# Editing a nanobody against an Oikopleura BACK domain-containing protein

The target is a BACK domain-containing protein from Oikopleura dioica.

Target sequence: MRNAKHCLGLYKNQPTSVGCYKWNHQKAETLSATGWIALPDHPKRISDHSLVGLENQSMLLIGGADYGNWGAAQTGIWQLKDENWNQIGELMQANNHGSAIYIGRSIYYFGHVSKAIQRLDFNETEEFQNVEEIGNQRVNNYLPVLFQTVSNYGSH

Starting nanobody, numbered sequentially along the chain: QVQLVESGGGVVQPGRSLRLSCAASGSIDNIRMMGWYRQAPGKQRELVASILLRNGYINYADSVKGRFTISRDNSKNTMYLQMNSLKPEDTAVYYCYAFKRTEYPGGGKKARNYWGQGTQVTVSS

A model of the two together, with the target as the first chain:
Amino acid sequence: MRNAKHCLGLYKNQPTSVGCYKWNHQKAETLSATGWIALPDHPKRISDHSLVGLENQSMLLIGGADYGNWGAAQTGIWQLKDENWNQIGELMQANNHGSAIYIGRSIYYFGHVSKAIQRLDFNETEEFQNVEEIGNQRVNNYLPVLFQTVSNYGSH
Amino acid sequence: QVQLVESGGGVVQPGRSLRLSCAASGSIDNIRMMGWYRQAPGKQRELVASILLRNGYINYADSVKGRFTISRDNSKNTMYLQMNSLKPEDTAVYYCYAFKRTEYPGGGKKARNYWGQGTQVTVSS
């Protein structure tokens, strides 16, 4: 079963799906006024990743599980911009099932494999600058659930 | 600290080639990615090409695929960008970058980008 909430995000202010299909974890699509339109495949067969829309007309794909490699947790920070996927960085700790919260110029990433809280920092034009481990999640995971239920994954 | 020094920029006619070099020095252990960004006047800086050092994966911006080639010479700690079939749209300041992990005694773990000063490439007839 696919976790559909992790595979949806916003790209150019349109609902966008990446890796939502069980048999095609690379497929990306965006929803226009006329229906779903294809985007370039993500380079990996990815699931349980986090999607974060940026105001610079791009979308990030963070972490996840590589379905083509036995579900290996990923470190990748990927950007879709100008209909092209590029890896722009790495998490300090590989992770999946992430909850990501964009506050100010930072994304706070909380995953299930590593309990490290990882902060991705961006400059004023939303260029990626760095990632830092800033602490560890509490043993209970109410925080990731609460963020997810307030639609931090592309409900806007 | 990592220091990155670009060279090889200049003014060329459309259709010609240039080869940019980026020499890395200082604390160069734990570099995870290296590559090139460029910034044209009035535009945001954009990725041109990058290489993941662990496994050799290479990314190219769609606008340069087939024309530009990124490569490394590990013996000289130098990265290159071969730019063929240059177009006026390639006019920009080209920045070398490195994404490096660091660890602090008694502190958190961090990885960040380091940037060179940039080299101008101008393609004009």

All structures and binding effects here are model predictions, and experiments might show something different.

## R32I and K110A

The binder's Arg32, in CDR1, forms a salt bridge with target Glu90, while its Lys110, in CDR3, rests against target Asn130 and Glu132. What do R32I and K110A do to binding strength?

Prediction: Binding strength increases, and this mutant becomes the parent sequence, the best design so far and the base for further edits.

Ile32 lies against Glu90, and Ala110 keeps only the Glu132 contact. Binder Arg54 takes over the salt bridge, while Lys109 and Ala111 reach target Met92. These new partnerships may explain the gain, though neither edit is tested alone.

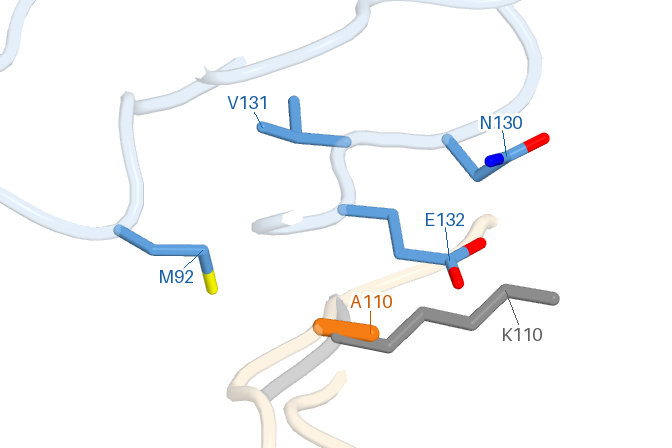
K110A near target Met92, Asn130, Val131 and Glu132, with the old side chain gray, the new one orange and target residues blue. In every panel, a dashed line is a polar contact in that particular model; the text goes by what most predictions agree on, which may be fewer bonds.

## R54G and A110L

Arg54, in the binder's CDR2, now pairs with target Glu90, and Ala110 touches target Glu132. Which binds more strongly, the R54G/A110L mutant or the parent sequence?

Prediction: The parent sequence, by a wide margin.

Gly54 makes no lasting contact, although binder Arg101 picks up Glu90 and Leu110 reaches both Asn130 and Glu132. Binder Asn59 loses a hydrogen bond to the target's Gln87 backbone, and Ala111 leaves Met92. Glycine may loosen CDR2, or leucine may suit its polar neighbours poorly.

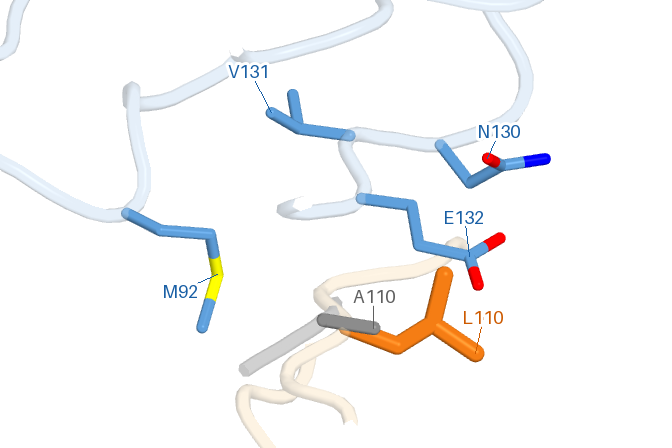
A110L beside target Met92, Asn130, Val131 and Glu132.

## S50H and R54L

In the binder's CDR2, Ser50 grazes target Gln87 and Arg54 bridges to target Glu90. Does the S50H/R54L mutant gain or lose affinity?

Prediction: It loses a great deal, so the parent sequence stays.

No reliable bound arrangement emerges, leaving no new contacts to inspect. Histidine may be too bulky for the serine's space, and leucine cannot pair with a carboxylate.

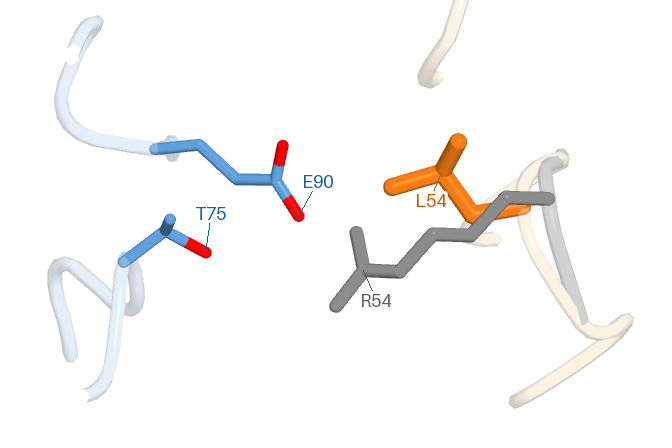
R54L overlaid on the parent sequence's pose, near target Thr75 and Glu90.

## R101N, G108S and K109I

In the binder's CDR3, Arg101 brushes target Met92 and Gly108 brushes target Glu133. Lys109 touches both and hydrogen-bonds to Glu133, backbone to backbone. Do R101N, G108S and K109I reduce binding?

Prediction: Yes, they reduce it sharply, and are not kept.

The mutant cannot be placed with confidence. Removing two positive charges beside a glutamate-rich surface is a plausible cause.

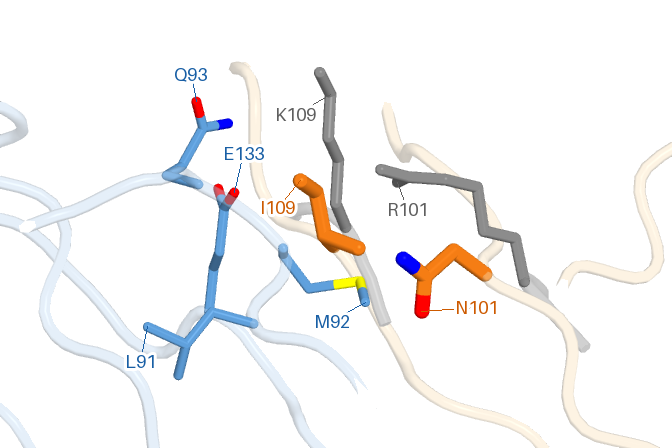
K109I and R101N superimposed on the parent sequence's pose, by target Leu91, Met92, Gln93 and Glu133.

## R101W and R112T

Binder Arg101 has only its light contact with target Met92, and Arg112, also in CDR3, leans on target Asn130. Do R101W and R112T sacrifice binding strength?

Prediction: Yes, much of it, and both edits are dropped.

The binding mode is uncertain. Again CDR3 gives up two positive charges, which suggests that an arginine can matter even when it touches little.

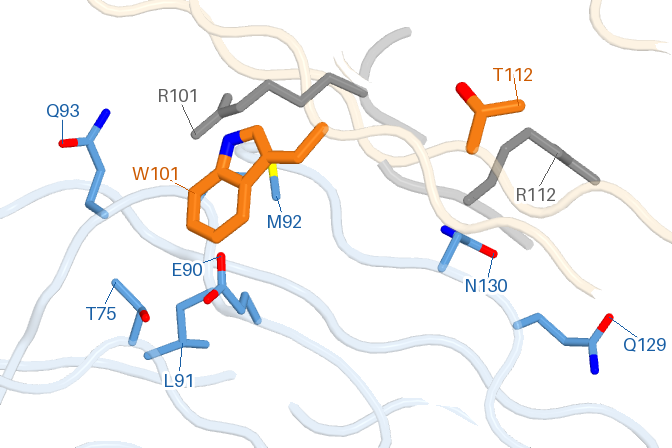
R101W and R112T overlaid on the parent sequence's pose, with target residues including Glu90, Met92 and Asn130.

## R54I and R101K

Binder Arg54 holds target Glu90, with Arg101 at the edge of target Met92. If we introduce R54I and R101K, should we expect the binder to improve?

Prediction: No, expect a steep decline. The parent sequence stands.

No convincing complex forms in the model. Both arginines that can pair with Glu90 in this background are gone, and lysine, though positive, may lack the reach and hydrogen-bonding geometry to substitute.

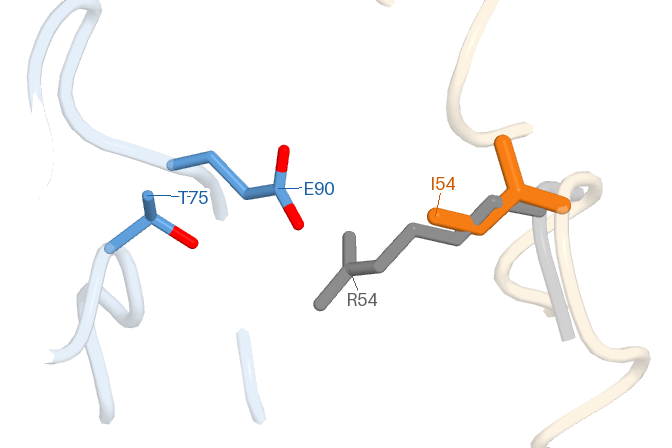
R54I laid over the parent sequence's pose, beside target Thr75 and Glu90.

## Y104L, K109D and N113G

In the binder's CDR3, Tyr104 hydrogen-bonds to target Glu132, Lys109 contacts target Met92 and Glu133, and Asn113 bonds to the backbones of target Phe128 and Gln129. How do Y104L, K109D and N113G affect binding strength?

Prediction: It decreases greatly, and the mutant is set aside.

With no dependable pose, we can only reason from chemistry. Aspartate would face a like charge in Glu133, leucine lacks tyrosine's hydroxyl, and glycine may loosen the backbone pairing.

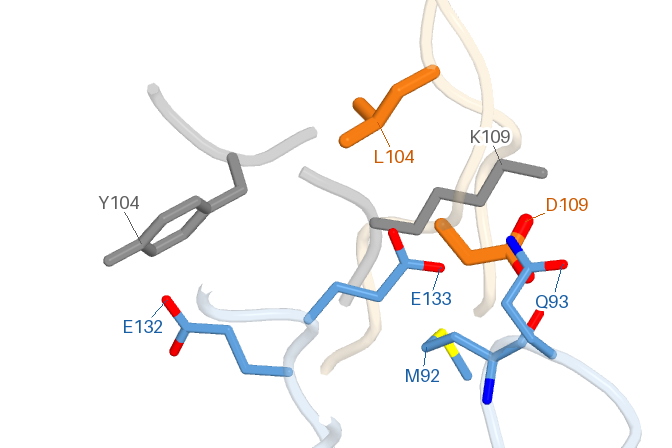
K109D and Y104L superimposed on the parent sequence's pose, near target Met92, Gln93, Glu132 and Glu133.

## I32N, S50E and N59Y

Binder Ile32 touches target Glu90, and Ser50 skims target Gln87. Asn59, in CDR2, contacts target Asn86 and bonds to the Gln87 backbone. How does the I32N/S50E/N59Y mutant rank against the parent sequence?

Prediction: The parent sequence binds far more strongly and is retained.

The mutant's placement is unresolved. Two larger side chains may crowd the target strand around Asn86, although the edit at 32 could also contribute.

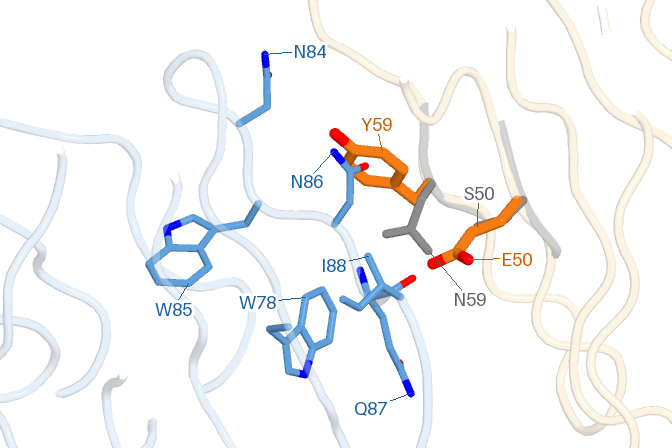
N59Y and S50E overlaid on the parent sequence's pose, facing target Trp78 and Asn84 through Ile88.

## Y57L, A111N and N113L

Tyr57, in the binder's CDR2, rests on target Trp78. Binder Ala111 touches target Met92 and pairs with the Val131 backbone, while Asn113 bonds to the Phe128 and Gln129 backbones. Is affinity gained or lost with Y57L, A111N and N113L?

Prediction: Much is lost, so none of these edits carries forward.

Asn111 adds a hydrogen bond to the Glu90 backbone, and Leu113 trades the Phe128 bond for packing. However, Leu57 scarcely reaches Trp78, binder Asn59 loses Asn86 and Gln87, and binder Arg45 stops packing against target Glu127. Losing the ring at 57, or enlarging 111, may unsettle the wider interface.

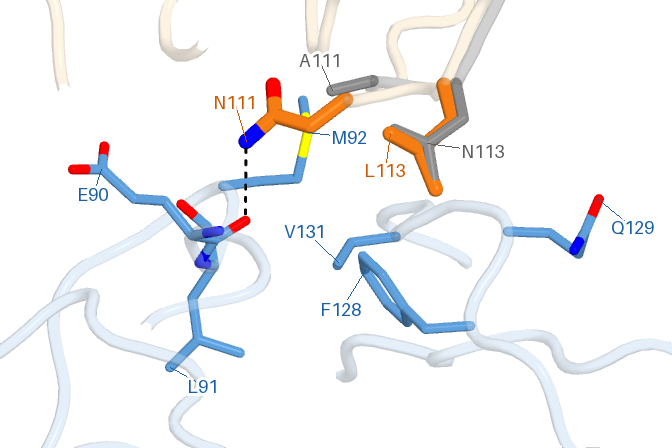
A111N and N113L among target Glu90, Leu91, Met92, Phe128, Gln129 and Val131.

## A111H and R112V

Binder Ala111 sits by target Met92 and Val131, and Arg112 lies against target Asn130. Do A111H and R112V weaken binding?

Prediction: Yes, they weaken it, and the parent sequence is unchanged.

His111 gains packing and a backbone hydrogen bond at Glu90, and Val112 still touches Asn130. Yet binder Tyr57, Asn59 and Lys109 lose Trp78, Gln87 and Met92, respectively. A bulkier residue 111 may buy local contacts by shifting the binder, and the lost charge may also count.

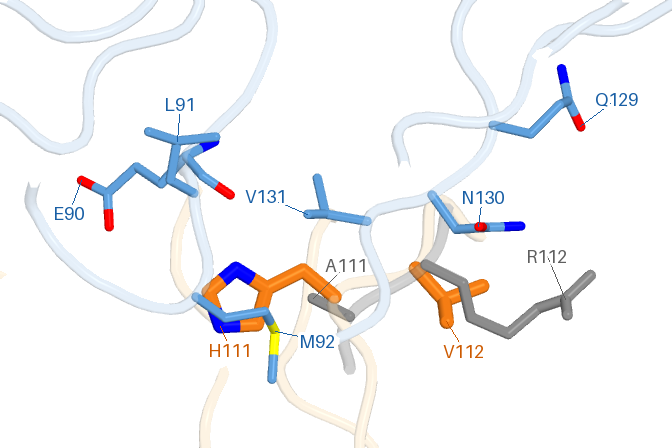
A111H and R112V with target Glu90 through Met92 and Gln129 through Val131.

## Y57F and N113I

Binder Tyr57 contacts target Trp78, and Asn113 hydrogen-bonds to the backbones of target Phe128 and Gln129. Do Y57F and N113I cost binding strength?

Prediction: No, strength improves, and this mutant becomes the parent sequence.

Phe57 keeps a ring against Trp78. Ile113 retains the Gln129 backbone bond and rests on Phe128, while binder Phe99 gains target Val131. A fuller hydrophobic cluster probably outweighs the hydrogen bonds lost by residue 113 and Asn59. Leu113 made similar contacts, so its mutant may have suffered from the companion edits.

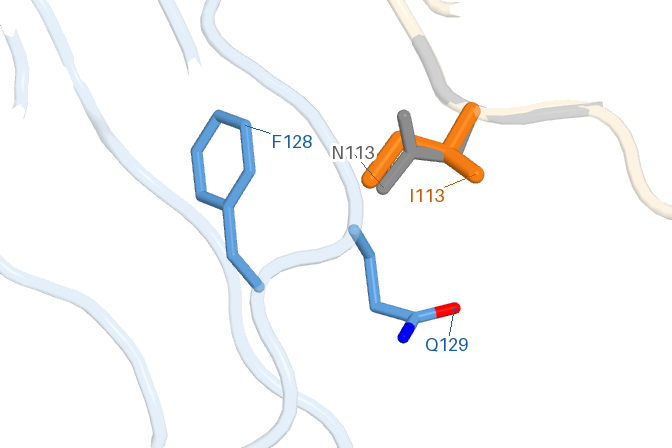
N113I next to target Phe128 and Gln129.

## M33I

Met33, in the binder's CDR1, lies along target Gln87, Ile88 and Gly89. Should we expect M33I to improve the binder?

Prediction: Yes, improvement is expected, and the edit joins the parent sequence.

Ile33 touches the same three residues. Nearby, binder Ser50 now hydrogen-bonds to target Asn86, and Asn59 to Asn84 and the Trp85 backbone, though binder Asp62 leaves Asn84. This lone edit earns the credit, perhaps because a shorter, stiffer side chain lets CDR2 settle against the strand.

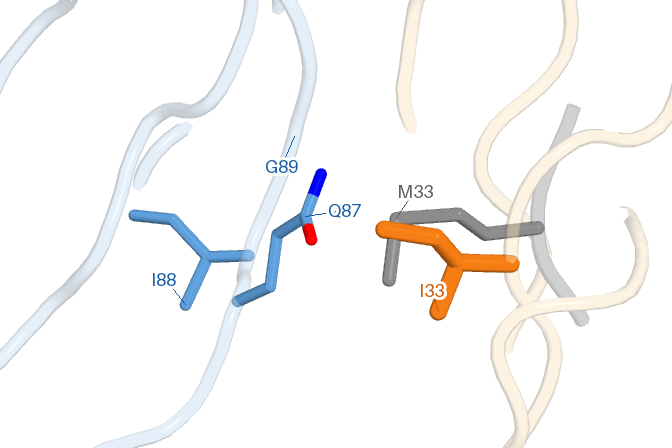
M33I against target Gln87, Ile88 and Gly89.

## R54S, T102E and A110K

Binder Arg54 pairs with target Glu90, Thr102 in CDR3 has no persistent contact, and Ala110 touches target Glu132. What is the impact of R54S, T102E and A110K?

Prediction: Binding strength is essentially unaffected, so the parent sequence stays.

Ser54 and Glu102 make no stable contacts, while Lys110 regains Asn130. Arg101 takes over Glu90 and bonds to the target's Leu91 backbone, perhaps offsetting the lost bridge and small packing losses at Tyr104 and Ile113. Arg54 thus looks replaceable here, though the contacts do not explain why the same handover fared so badly with R54G/A110L.

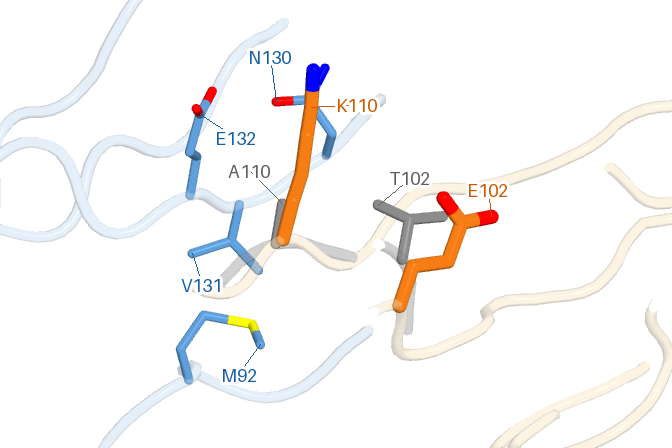
A110K and T102E, shown with target Met92, Asn130, Val131 and Glu132.

## I32R, G108S and A110K

Binder Ile32 touches target Glu90, Gly108 has no lasting partner, and Ala110 touches target Glu132. Which binds more strongly, the I32R/G108S/A110K mutant or the parent sequence?

Prediction: The mutant appears stronger and becomes the parent sequence.

Arg32 and Arg101 both form salt bridges with Glu90, replacing Arg54, and Arg101 also bonds to the Leu91 backbone. Lys110 spans Asn130 and Glu132, and binder Leu52 regains Gln87, while Tyr104 stops packing on Glu132. Ser108 has no steady partner. Better charge pairing is a likely cause, though no edit is isolated. Two of these edits undo the first mutant, a hint that a residue's value depends on its background.

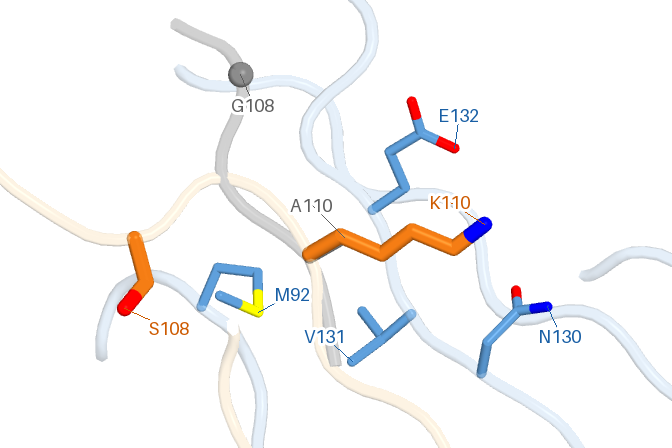
A110K and G108S, drawn with target Met92, Asn130, Val131 and Glu132.

## F99V and A111S

Phe99, in the binder's CDR3, contacts target Gly89, Glu90, Phe128 and Val131. Binder Ala111 touches target Met92 and pairs with the Val131 backbone. Do F99V and A111S gain or lose affinity?

Prediction: They lose heavily and are discarded.

No trustworthy pose is found. Valine is probably too small to span two target strands as the ring does, and serine adds polarity beside a methionine.

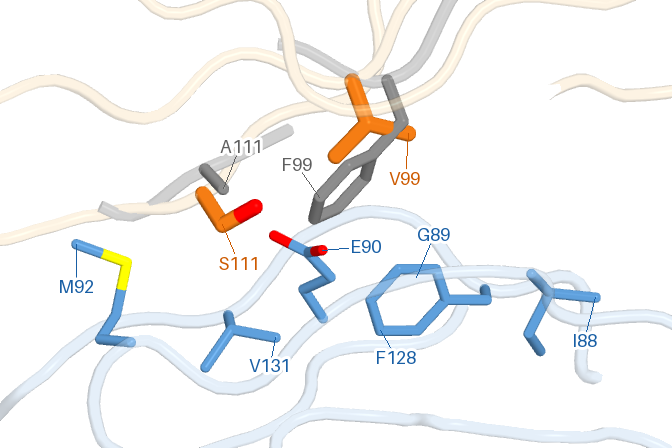
F99V and A111S overlaid on the parent sequence's pose, among target Ile88, Gly89, Glu90, Met92, Phe128 and Val131.

## I33K and K110M

Binder Ile33 covers target Gln87 through Gly89, and Lys110 lies against target Asn130 and Glu132. Do I33K and K110M reduce binding?

Prediction: Yes, severely, and the parent sequence is kept.

The model finds no clear way to dock this mutant. Lysine may bury a charge in a snug hydrophobic position, while methionine removes one beside Glu132.

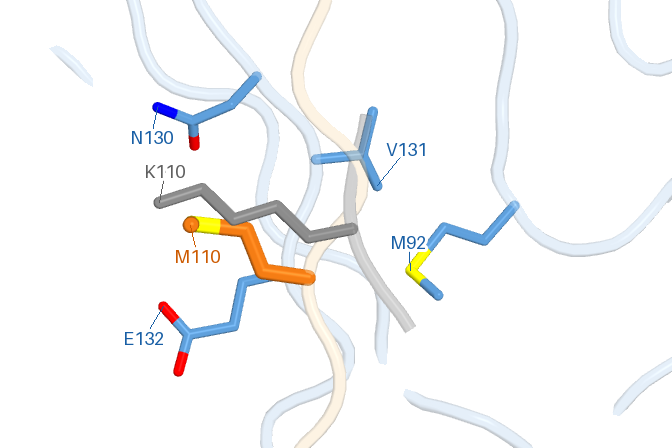
K110M superimposed on the parent sequence's pose, near target Met92, Asn130, Val131 and Glu132.

## R32W

Binder Arg32 both rests against target Glu90 and forms a salt bridge with it. Does R32W sacrifice binding strength?

Prediction: Yes, a large amount, and the edit is rejected.

Trp32 still touches Glu90, and Arg54 resumes its bridge, but Arg101 loses its bond to the Leu91 backbone. Since uncharged isoleucine served here earlier, charge alone may not explain the drop. The bulky ring may also disturb the arginines around Glu90.

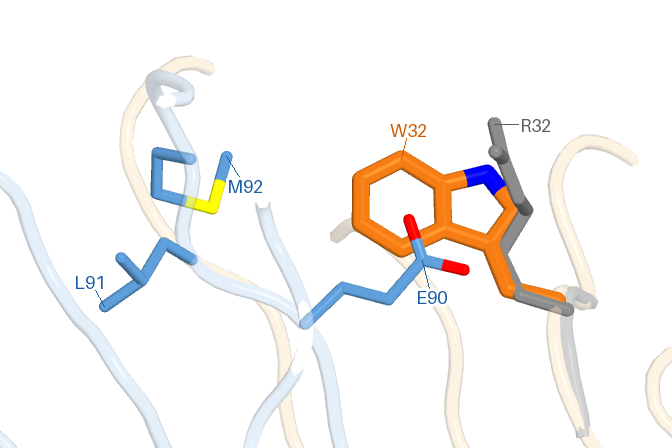
R32W beside target Glu90, Leu91 and Met92.

## What this target wants from a binder

The best design is the I32R/G108S/A110K mutant, predicted to bind far more strongly than the starting nanobody. Its net edits are M33I, Y57F, G108S and N113I.

Final sequence: QVQLVESGGGVVQPGRSLRLSCAASGSIDNIRIMGWYRQAPGKQRELVASILLRNGFINYADSVKGRFTISRDNSKNTMYLQMNSLKPEDTAVYYCYAFKRTEYPGGSKKARIYWGQGTQVTVSS

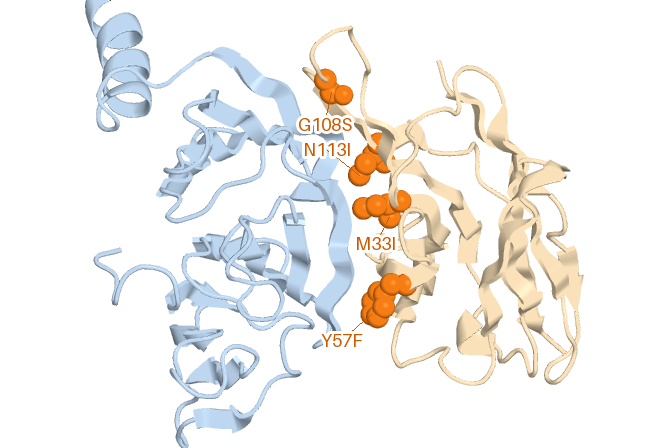
The final complex, with the target pale blue, the binder pale orange and side chains that differ from the start as orange spheres.

The predictions favor a binder that grips two target strands. Along Asn84 to Glu90, they favor compact, hydrophobic Ile33 and small hydrogen-bonding residues at 50 and 59, with framework Leu47 and Tyr60 in support and an aromatic ring kept at 57. Along Glu127 to Glu133, they favor backbone pairing through binder residues 109, 111 and 113, with a small alanine at 111 and isoleucine against Phe128. Binder Phe99 spans both strands.

They also favor positive charge near the target's glutamates: Arg32 and Arg101 at Glu90, Arg45 at Glu127, and lysines at 109 and 110 near Glu133 and Glu132.

The clearest predicted liability is tryptophan at 32. Mutants with combined edits also argue against enlarging 50, 59 or 111, shrinking 99, charging 33, placing long hydrophobic side chains at 110, or replacing the basic residues at 101, 109 and 112.